Designing a minibinder against transaldolase

The target is transaldolase: MADLSKVSSAAAFYISRVDVTIDKKLEQIGTPEALELRGMAAVAQAVLAYQLYQKMFSGPRWEHLERRGAKKQRLMWASTNVKNPAYPDTSYVESLIGPDTISTMPSQAFQAFMDHGVLSRTIDANVSEAQGIYDAIERLGIDWNAVGSQLEHEVLDSFTKSFDNVLQCLQKKAKSSEFISQ

The starting binder is: MDFYDYAIKRDDGSEIRFMVRRNDDGEPEVIFENERSSKFTEEDVEAIRDALKAVDKGEYDFVLRN

Modelled complex:
């Protein structure tokens, strides 16, 4: 059985609230290109966060730290109710399914997913498309760091920086343990 | 942290475990790992809905774990 008591230690990305925020900015821009990107930002960012997560928690460096007791975070998708009726009501759960991810589902999202959701590995099915969407949003002048600050939740750039700091702390701790008699 | 652990025991002895909490908007929400892709039965779905309602009403204290 999975140890769900560690949910509070997961990196949490908002989903619906990110799209609500970015859709307003895209509508203010109002060009056909901007309007076509509505509803795509949050899933695209989560897909890219998963790619970065897999890179960070794999390979010989991570395996060495893991053998010495380091525990990896998990990715949590928060804010999964679809608020825009133009978007499929399961999309913020259905689109983000994969290993090491945790979904949160308020009653509406839970009922929708249990009634007509599709359980399939979707989190890494369309990475190049997600990258294209993310880059297009940036090219339109939308500042992802400002969105993250407003929502007080992770965005891709802050996730990378936070992870580098955690790794540095773990490496220092491992070195200190090697020099200290225990 | 306001996590409430639930365990639903099925007649065959298996269990379904999930957590419920209030999110940042104050809404009860269910939390589980996505890689566990077992289909919930209708009875499981009803039990989860009841847990969500109980947390919403503040009645969850009788079911708390930790």
């Amino acid at each position: 059985m999975a140890d769900l008591s560690k949910v509070s230690s997961a990196a949490a990305f908002y989903i619906s609230r990110v799209d609500v925020t970015i859709d307003k900015k895209l509508e203010q821009i109002g060009t056909p290109e901007a309007l076509e990107l509505r509803g795509m930002a949050a899933v695209a960012q989560a897909v890219l966060a998963y790619q970065l997560y897999q890179k960070m928690f794999s390979g010989p460096r991570w395996e060495h730290l893991e053998r010495r007791g380091a525990k990896k975070q998990r990715l949590m998708w928060a804010s999964t109710n679809v608020k825009n009726p133009a978007y499929p009501d399961t999309s913020y759960v259905e689109s983000l399914i994969g290993p090491d991810t945790i979904s949160t589902m308020p009653s509406q999202a839970f009922q929708a997913f249990m009634d007509h959701g599709v359980l399939s590995r979707t989190i890494d099915a369309n990475v190049s498309e997600a990258q294209g969407i993310y880059d297009a949003i940036e090219r339109l002048g939308i500042d992802w760091n400002a969105v993250g600050s407003q929502l007080e939740h992770e965005v891709l750039d802050s996730f990378t920086k936070s992870f580098d700091n955690v790794l540095q702390c773990l490496q220092k701790k491992a070195k200190s343990s090697e020099f200290i008699s225990q | 942290m306001d996590f409430y652990d639930y365990a639903i025991k099925r007649d065959d002895g298996s269990e379904i475990r999930f957590m419920v909490r209030r999110n940042d908007d104050g809404e009860p929400e269910v939390i589980f790992e996505n890689e566990r892709s077992s289909k919930f039965t209708e009875e499981d779905v009803e039990a989860i809905r009841d847990a969500l309602k109980a947390v919403d009403k503040g009645e969850y204290d009788f079911v708390l774990r930790n």

All structures and binding effects here are model predictions, and experiments might show something different.

Q: Suppose Phe18Met, Arg21Glu and Ile31Phe are introduced into the starting binder, our initial reference. On its second strand, Phe18 has no steady target contact and Arg21 grazes the target's Met76 and Thr104. Ile31, on its third strand, rests against that same threonine. What happens to predicted binding?

A: It likely weakens. The mutant has no reliable placement on the target, so its contacts cannot show which replacement is responsible.

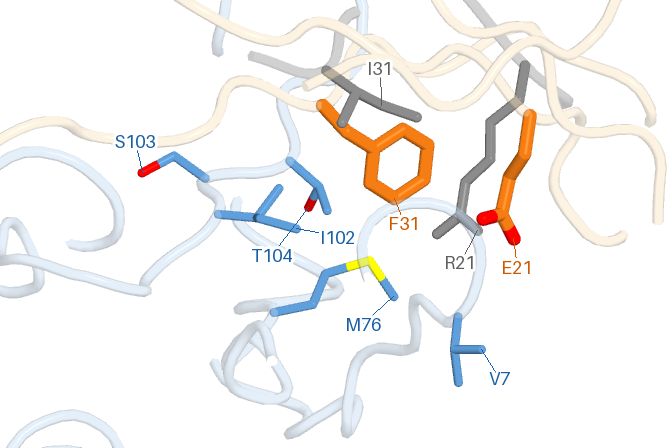
Ile31Phe and Arg21Glu, with old side chains in gray, new ones in orange, and target residues Val7, Met76, Ile102, Ser103 and Thr104 in blue. Only one of the repeated predictions is pictured each time, with dashes for its possible hydrogen bonds; a bond that most other predictions lack is treated as absent in the text.

Q: Glu29, on the binder's third strand, hydrogen-bonds to the target's Thr104 and lies along Thr104, Met105 and Pro106. Does Glu29Tyr enhance predicted binding?

A: No, it diminishes it, and no convincing complex emerges. A rigid aromatic ring may be unable to reproduce the fit and hydrogen bond of the flexible glutamate. Glu29 stays.

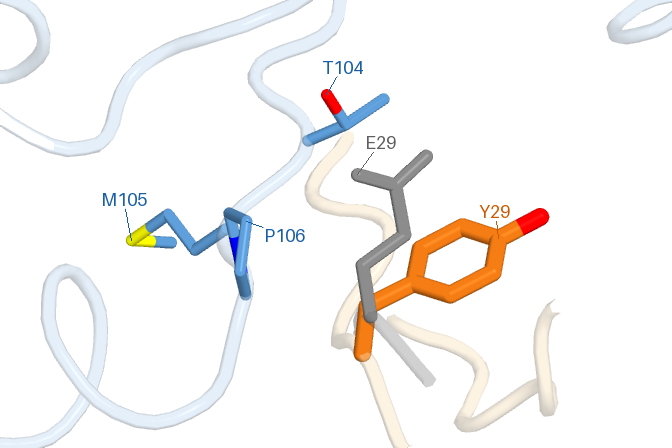
Glu29Tyr beside target residues Thr104, Met105 and Pro106.

Q: Ser37, in the binder's first helix, only brushes the target's Leu119. Is the Ser37Phe mutant predicted to be a stronger or weaker binder than the reference?

A: Stronger, and it becomes the reference. The binder shifts, and Phe37 packs against the target's Leu119. The large ring probably buries a nonpolar surface that the small, polar serine could hardly reach.

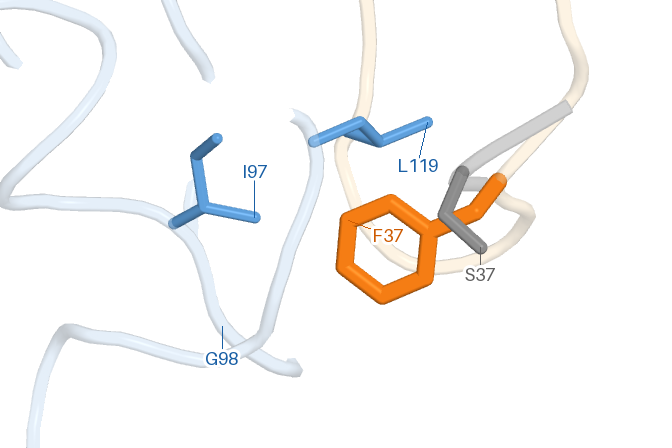
Ser37Phe near target residues Ile97, Gly98 and Leu119, with the old binder laid onto the new pose.

Q: Suppose Tyr6Ala is introduced into the binder's first strand, where the tyrosine makes no lasting contact with the target. What happens to modelled binding?

A: Probably very little. Alanine makes no steady contact either, so the ring appears unnecessary for the interface. The reference keeps Tyr6.

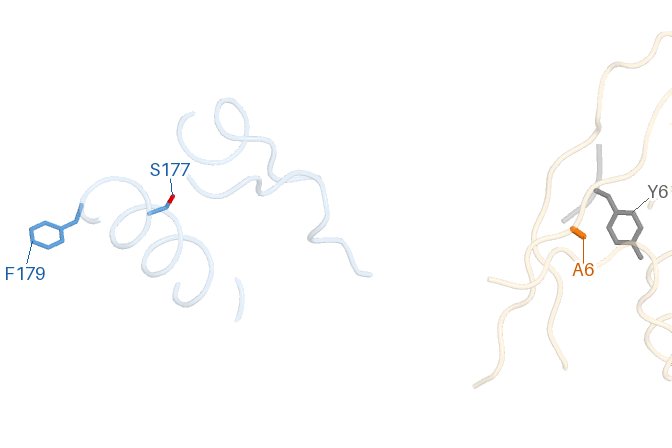
Tyr6Ala, shown with target residues Ser177 and Phe179.

Q: Ile48, in the binder's second helix, leans on the target's Phe110. Is binding expected to be enhanced by Ile48Val?

A: No, it is essentially unaltered. The binder adjusts its position and valine reaches the same ring, suggesting that a slightly smaller hydrophobic side chain is enough here. Ile48 is retained.

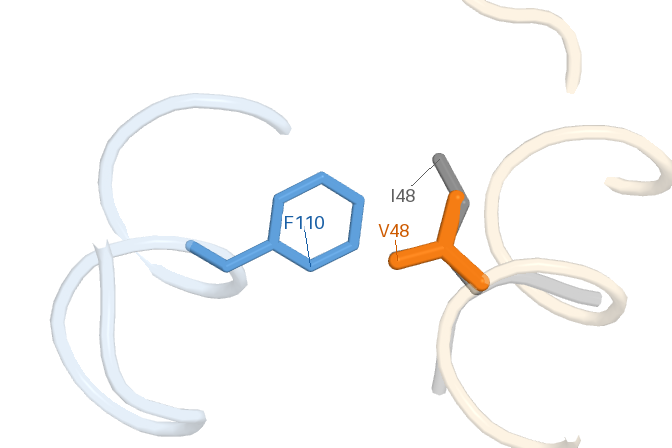
Ile48Val beside the target's Phe110.

Q: Val45, also in the binder's second helix, sits against the target's Phe110 and Met114. Is Val45Ser predicted to bind more strongly or more weakly than the reference?

A: Neither, it is about on par. Serine touches both of the same residues. As the binder shifts, its Arg49 gains packing with the target's Gln111, while its Phe32 loses packing with the target's Met105. These changes may offset each other, and Val45 stays.

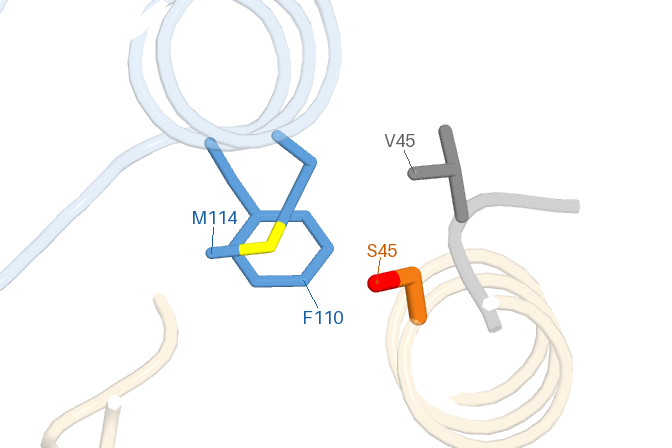
Val45Ser with target residues Phe110 and Met114.

Q: Suppose the binder receives Glu43Gln, Leu52Ser and Asp61Tyr together. Leu52, in the second helix, packs against the target's Ser107, while Glu43 in that helix and Asp61 in a loop have no steady partners on the target. What happens to predicted binding?

A: It weakens greatly, leaving no dependable bound arrangement, and the mutant is dropped. Losing the leucine's nonpolar bulk is a plausible cause, since it alone of the three was in steady contact, but the other replacements could contribute by disturbing the fold.

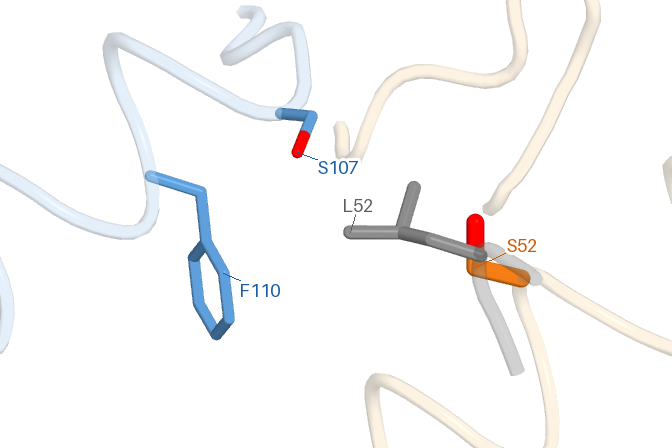
Leu52Ser with target residues Ser107 and Phe110.

Q: Val30, on the binder's third strand, makes a backbone-to-backbone hydrogen bond with the target's Met105 and nestles against Met105 and Phe110. Does Val30Asn enhance computed binding?

A: No, it sharply diminishes it, and the binder cannot be placed with confidence. Asparagine has the same backbone groups, but it favors strands less than valine does and would put a polar amide against oily side chains. Either could undermine the pairing, and Val30 is kept.

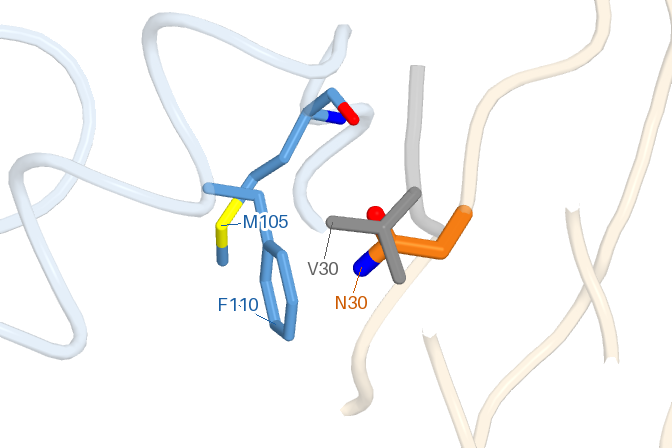
Val30Asn with target residues Met105 and Phe110.

Q: Met1, at the binder's amino terminus, has no persistent contact with the target. Is Met1Val a stronger or weaker binder than the reference in the prediction?

A: Neither, the two are about level. Valine also stays out of the interface, which probably explains the lack of effect. The replacement is not carried forward.

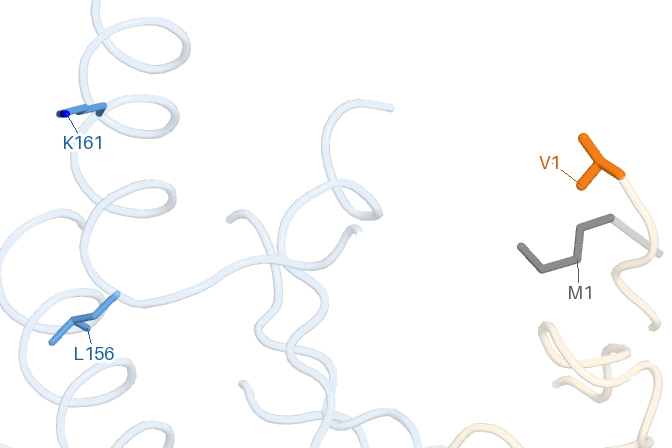
Met1Val, shown with target residues Leu156 and Lys161.

Q: Suppose Asn34Thr is introduced into the binder's first helix. The asparagine touches the target's Ile97, pairs backbone to backbone with Thr101, and also hydrogen-bonds to Thr101 and Ser103. What happens to predicted binding?

A: It improves greatly, making this mutant the reference. Thr34 keeps the bonds to the target's Thr101, trades the Ser103 bond for one to the Gly98 backbone, and packs against Ile97, Thr101, Ile102 and Ser103. Threonine offers a hydroxyl and a methyl group on a compact frame, which likely suits this partly polar, partly oily site.

The binder also moves. Its Phe37 now reaches the target's Val93 and its Leu52 reaches the target's Phe110, although its Glu29 stops packing against the target's Thr104.

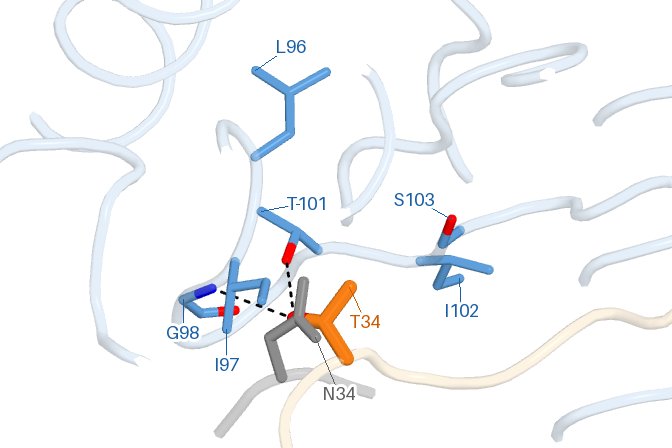
Asn34Thr among target residues Leu96, Ile97, Gly98, Thr101, Ile102 and Ser103.

Q: The binder's Leu52 now lies against both Ser107 and Phe110 of the target. Is modelled binding enhanced by Leu52Arg?

A: No, it is diminished. Arginine touches and hydrogen-bonds to the target's Ser107 but gives up Phe110, and in the shifted complex the binder's Val30 loses its packing with the target's Met105. The new polar bond apparently does not repay the lost hydrophobic contact, so Leu52 stays.

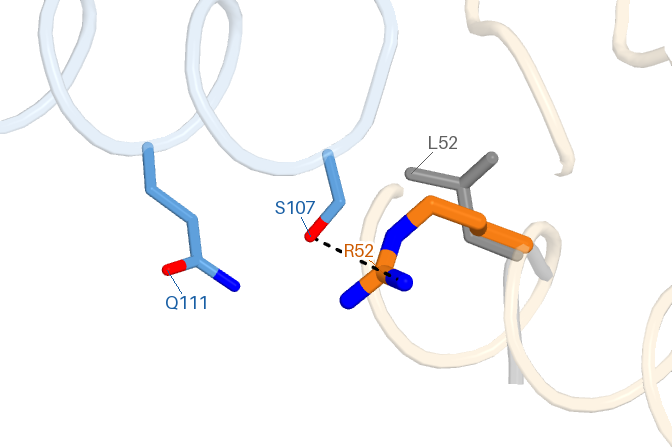
Leu52Arg near target residues Ser107 and Gln111, with the old binder superimposed on the new pose.

Q: The binder's loop residue Phe40 currently touches the target's Met114. In the binder's second helix, Asp44 has no steady target contact and Arg49 skims the target's Phe110 and Gln111. Is a mutant with Phe40Leu, Asp44Ser and Arg49Leu expected to bind more strongly or more weakly than the reference?

A: More strongly, and all three replacements are carried forward. Leu40 packs against the target's Phe110 and Met114, Leu49 against its Phe110 and Gln111, and Ser44 stays out of contact. Fuller nonpolar coverage of this target helix is a reasonable explanation, though no single replacement can be credited.

Elsewhere, the binder's Asp25 regains a salt bridge to target Arg17, its Glu29 regains a hydrogen bond to target Thr104, and its Glu27 meets target Pro106. The binder's Ile31, Thr34 and Leu52 lose packing with target Thr104, Thr101 and Phe110, respectively.

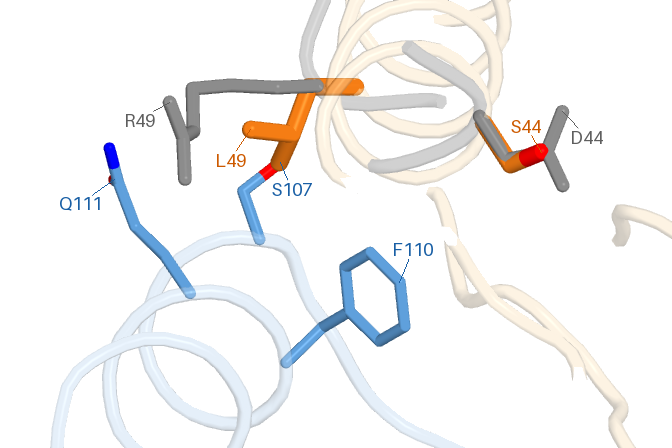
Arg49Leu and Asp44Ser with target residues Ser107, Phe110 and Gln111.

Q: Suppose Glu29Asn, Phe37Tyr and Val45Ala enter the binder together. Glu29 bonds to the target's Thr104 and runs along Thr104 to Pro106. Phe37 by now sits among the target's Val93, Ile97, Met105, Phe113, Met114 and Leu119, and Val45 touches the target's Phe110 and Met114. What happens to predicted binding?

A: It falls steeply, and the reference stands. The binder shifts, leaving Asn29 with only target Pro106, Ala45 with only target Met114, and Tyr37 just grazing target Ile97. Tyrosine's hydroxyl may be costly to bury in such an oily pocket, but all three positions lose contacts and their effects cannot be separated.

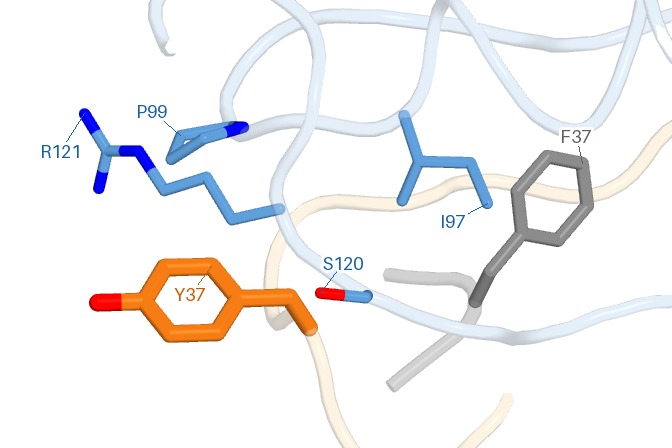
Phe37Tyr near target residues Ile97, Pro99, Ser120 and Arg121, with the old binder laid onto the new pose.

Q: Glu33, on the binder's third strand, forms a salt bridge with the target's Arg74. Does Glu33Asp enhance predicted binding?

A: No, it leaves it much the same. The shorter aspartate makes the same salt bridge, suggesting that either acid can reach the long, flexible arginine. The reference keeps Glu33.

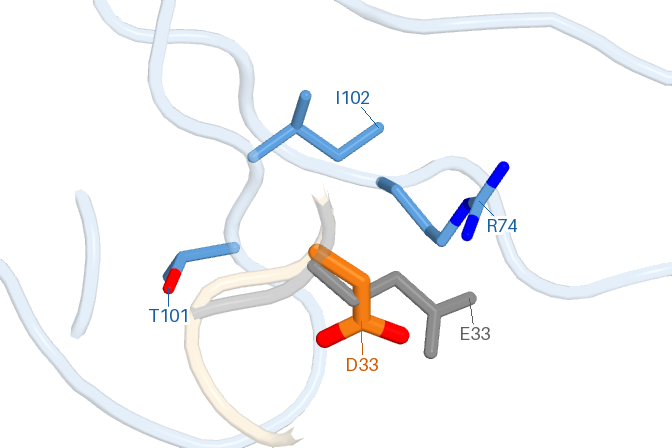
Glu33Asp with target residues Arg74, Thr101 and Ile102.

Q: The binder's Val30 pairs with the target's Met105 backbone and touches Met105 and Phe110. Its Glu35, in the first helix, rests on target Gly98 and Pro99, and its Val45 on target Phe110 and Met114. Is a mutant with Val30Ser, Glu35Met and Val45Trp predicted to be stronger or weaker than the reference?

A: Much weaker, and it is set aside. The binder docks differently, with Ser30 barely reaching target Ser8, Phe163 and Leu167. Met35 meets target Phe13, and Trp45 lies among target Phe13, Ala49, Leu52, Tyr53, Met56 and Leu75. Serine may loosen the strand pairing while tryptophan crowds the original site, though neither is tested alone.

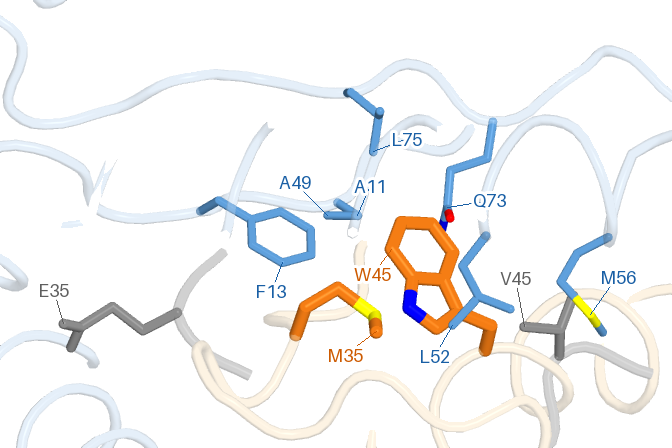
Val45Trp and Glu35Met near target residues including Phe13, Ala49, Leu52, Met56 and Leu75, with the old binder laid onto the new pose.

Q: Suppose the binder takes Pro28His, Val30Leu and Ile48Trp. Pro28, on the third strand, lightly touches the target's Met105, Pro106 and Ser107. Val30 has its backbone bond to target Met105 and packs against Met105 and Phe110, a ring that the binder's Ile48 also touches. What happens to computed binding?

A: It drops a long way, with no trustworthy docking, and the reference is unchanged. All three side chains grow, so overcrowding around the target's Met105 and Phe110 is plausible, but there are no contacts to confirm it.

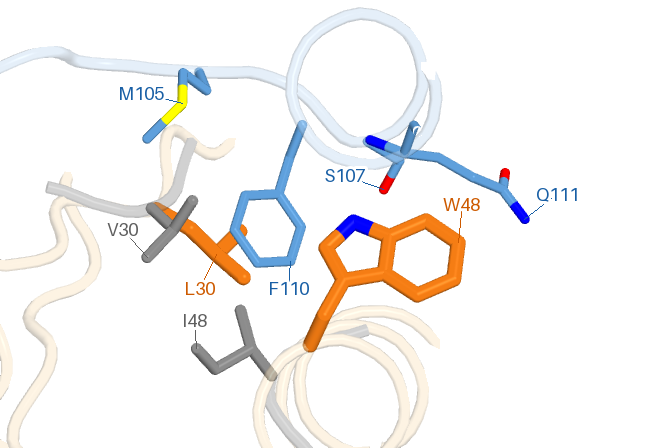
Val30Leu and Ile48Trp near target residues Met105, Ser107, Phe110 and Gln111, with the mutant laid onto the earlier design's pose.

The best design overall carries Asn34Thr, Ser37Phe, Phe40Leu, Asp44Ser and Arg49Leu. It is predicted to bind far better than the start, with a confidently modelled interface.

Its sequence is: MDFYDYAIKRDDGSEIRFMVRRNDDGEPEVIFETERFSKLTEESVEAILDALKAVDKGEYDFVLRN

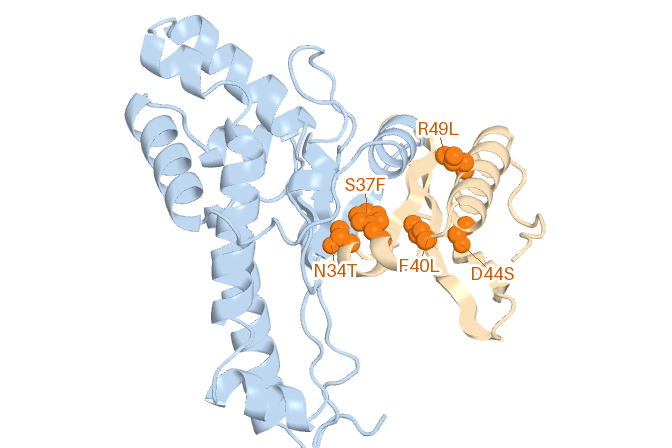
The whole final complex, with the target in pale blue, the binder in pale orange, and side chains that differ from the start as orange spheres.

The predictions favor a binder whose strand pairs with the target's, joining the backbones of binder Val30 and Phe32 to target Met105 and Ser103. Position 30 suits a compact hydrophobic side chain, and position 34 a threonine that can both pack and hydrogen-bond. Acidic binder residues supply further polar links: Asp24 to target Tyr14, Asp25 to target Arg17, Glu29 to target Thr104, and either glutamate or aspartate at 33 to target Arg74.

They also favor phenylalanine at binder position 37, in the oily pocket that includes target Val93, Phe113 and Leu119. Medium-sized aliphatic side chains at binder positions 40, 45, 48, 49 and 52 cover the target helix around Phe110, with serine tolerated at 45 and valine at 48. The predictions argue against asparagine at 30, tyrosine at 29 and arginine at 52. Serine at 30 or 52, tyrosine at 37 and tryptophan at 45 or 48 also look risky, though that evidence comes only from combined replacements.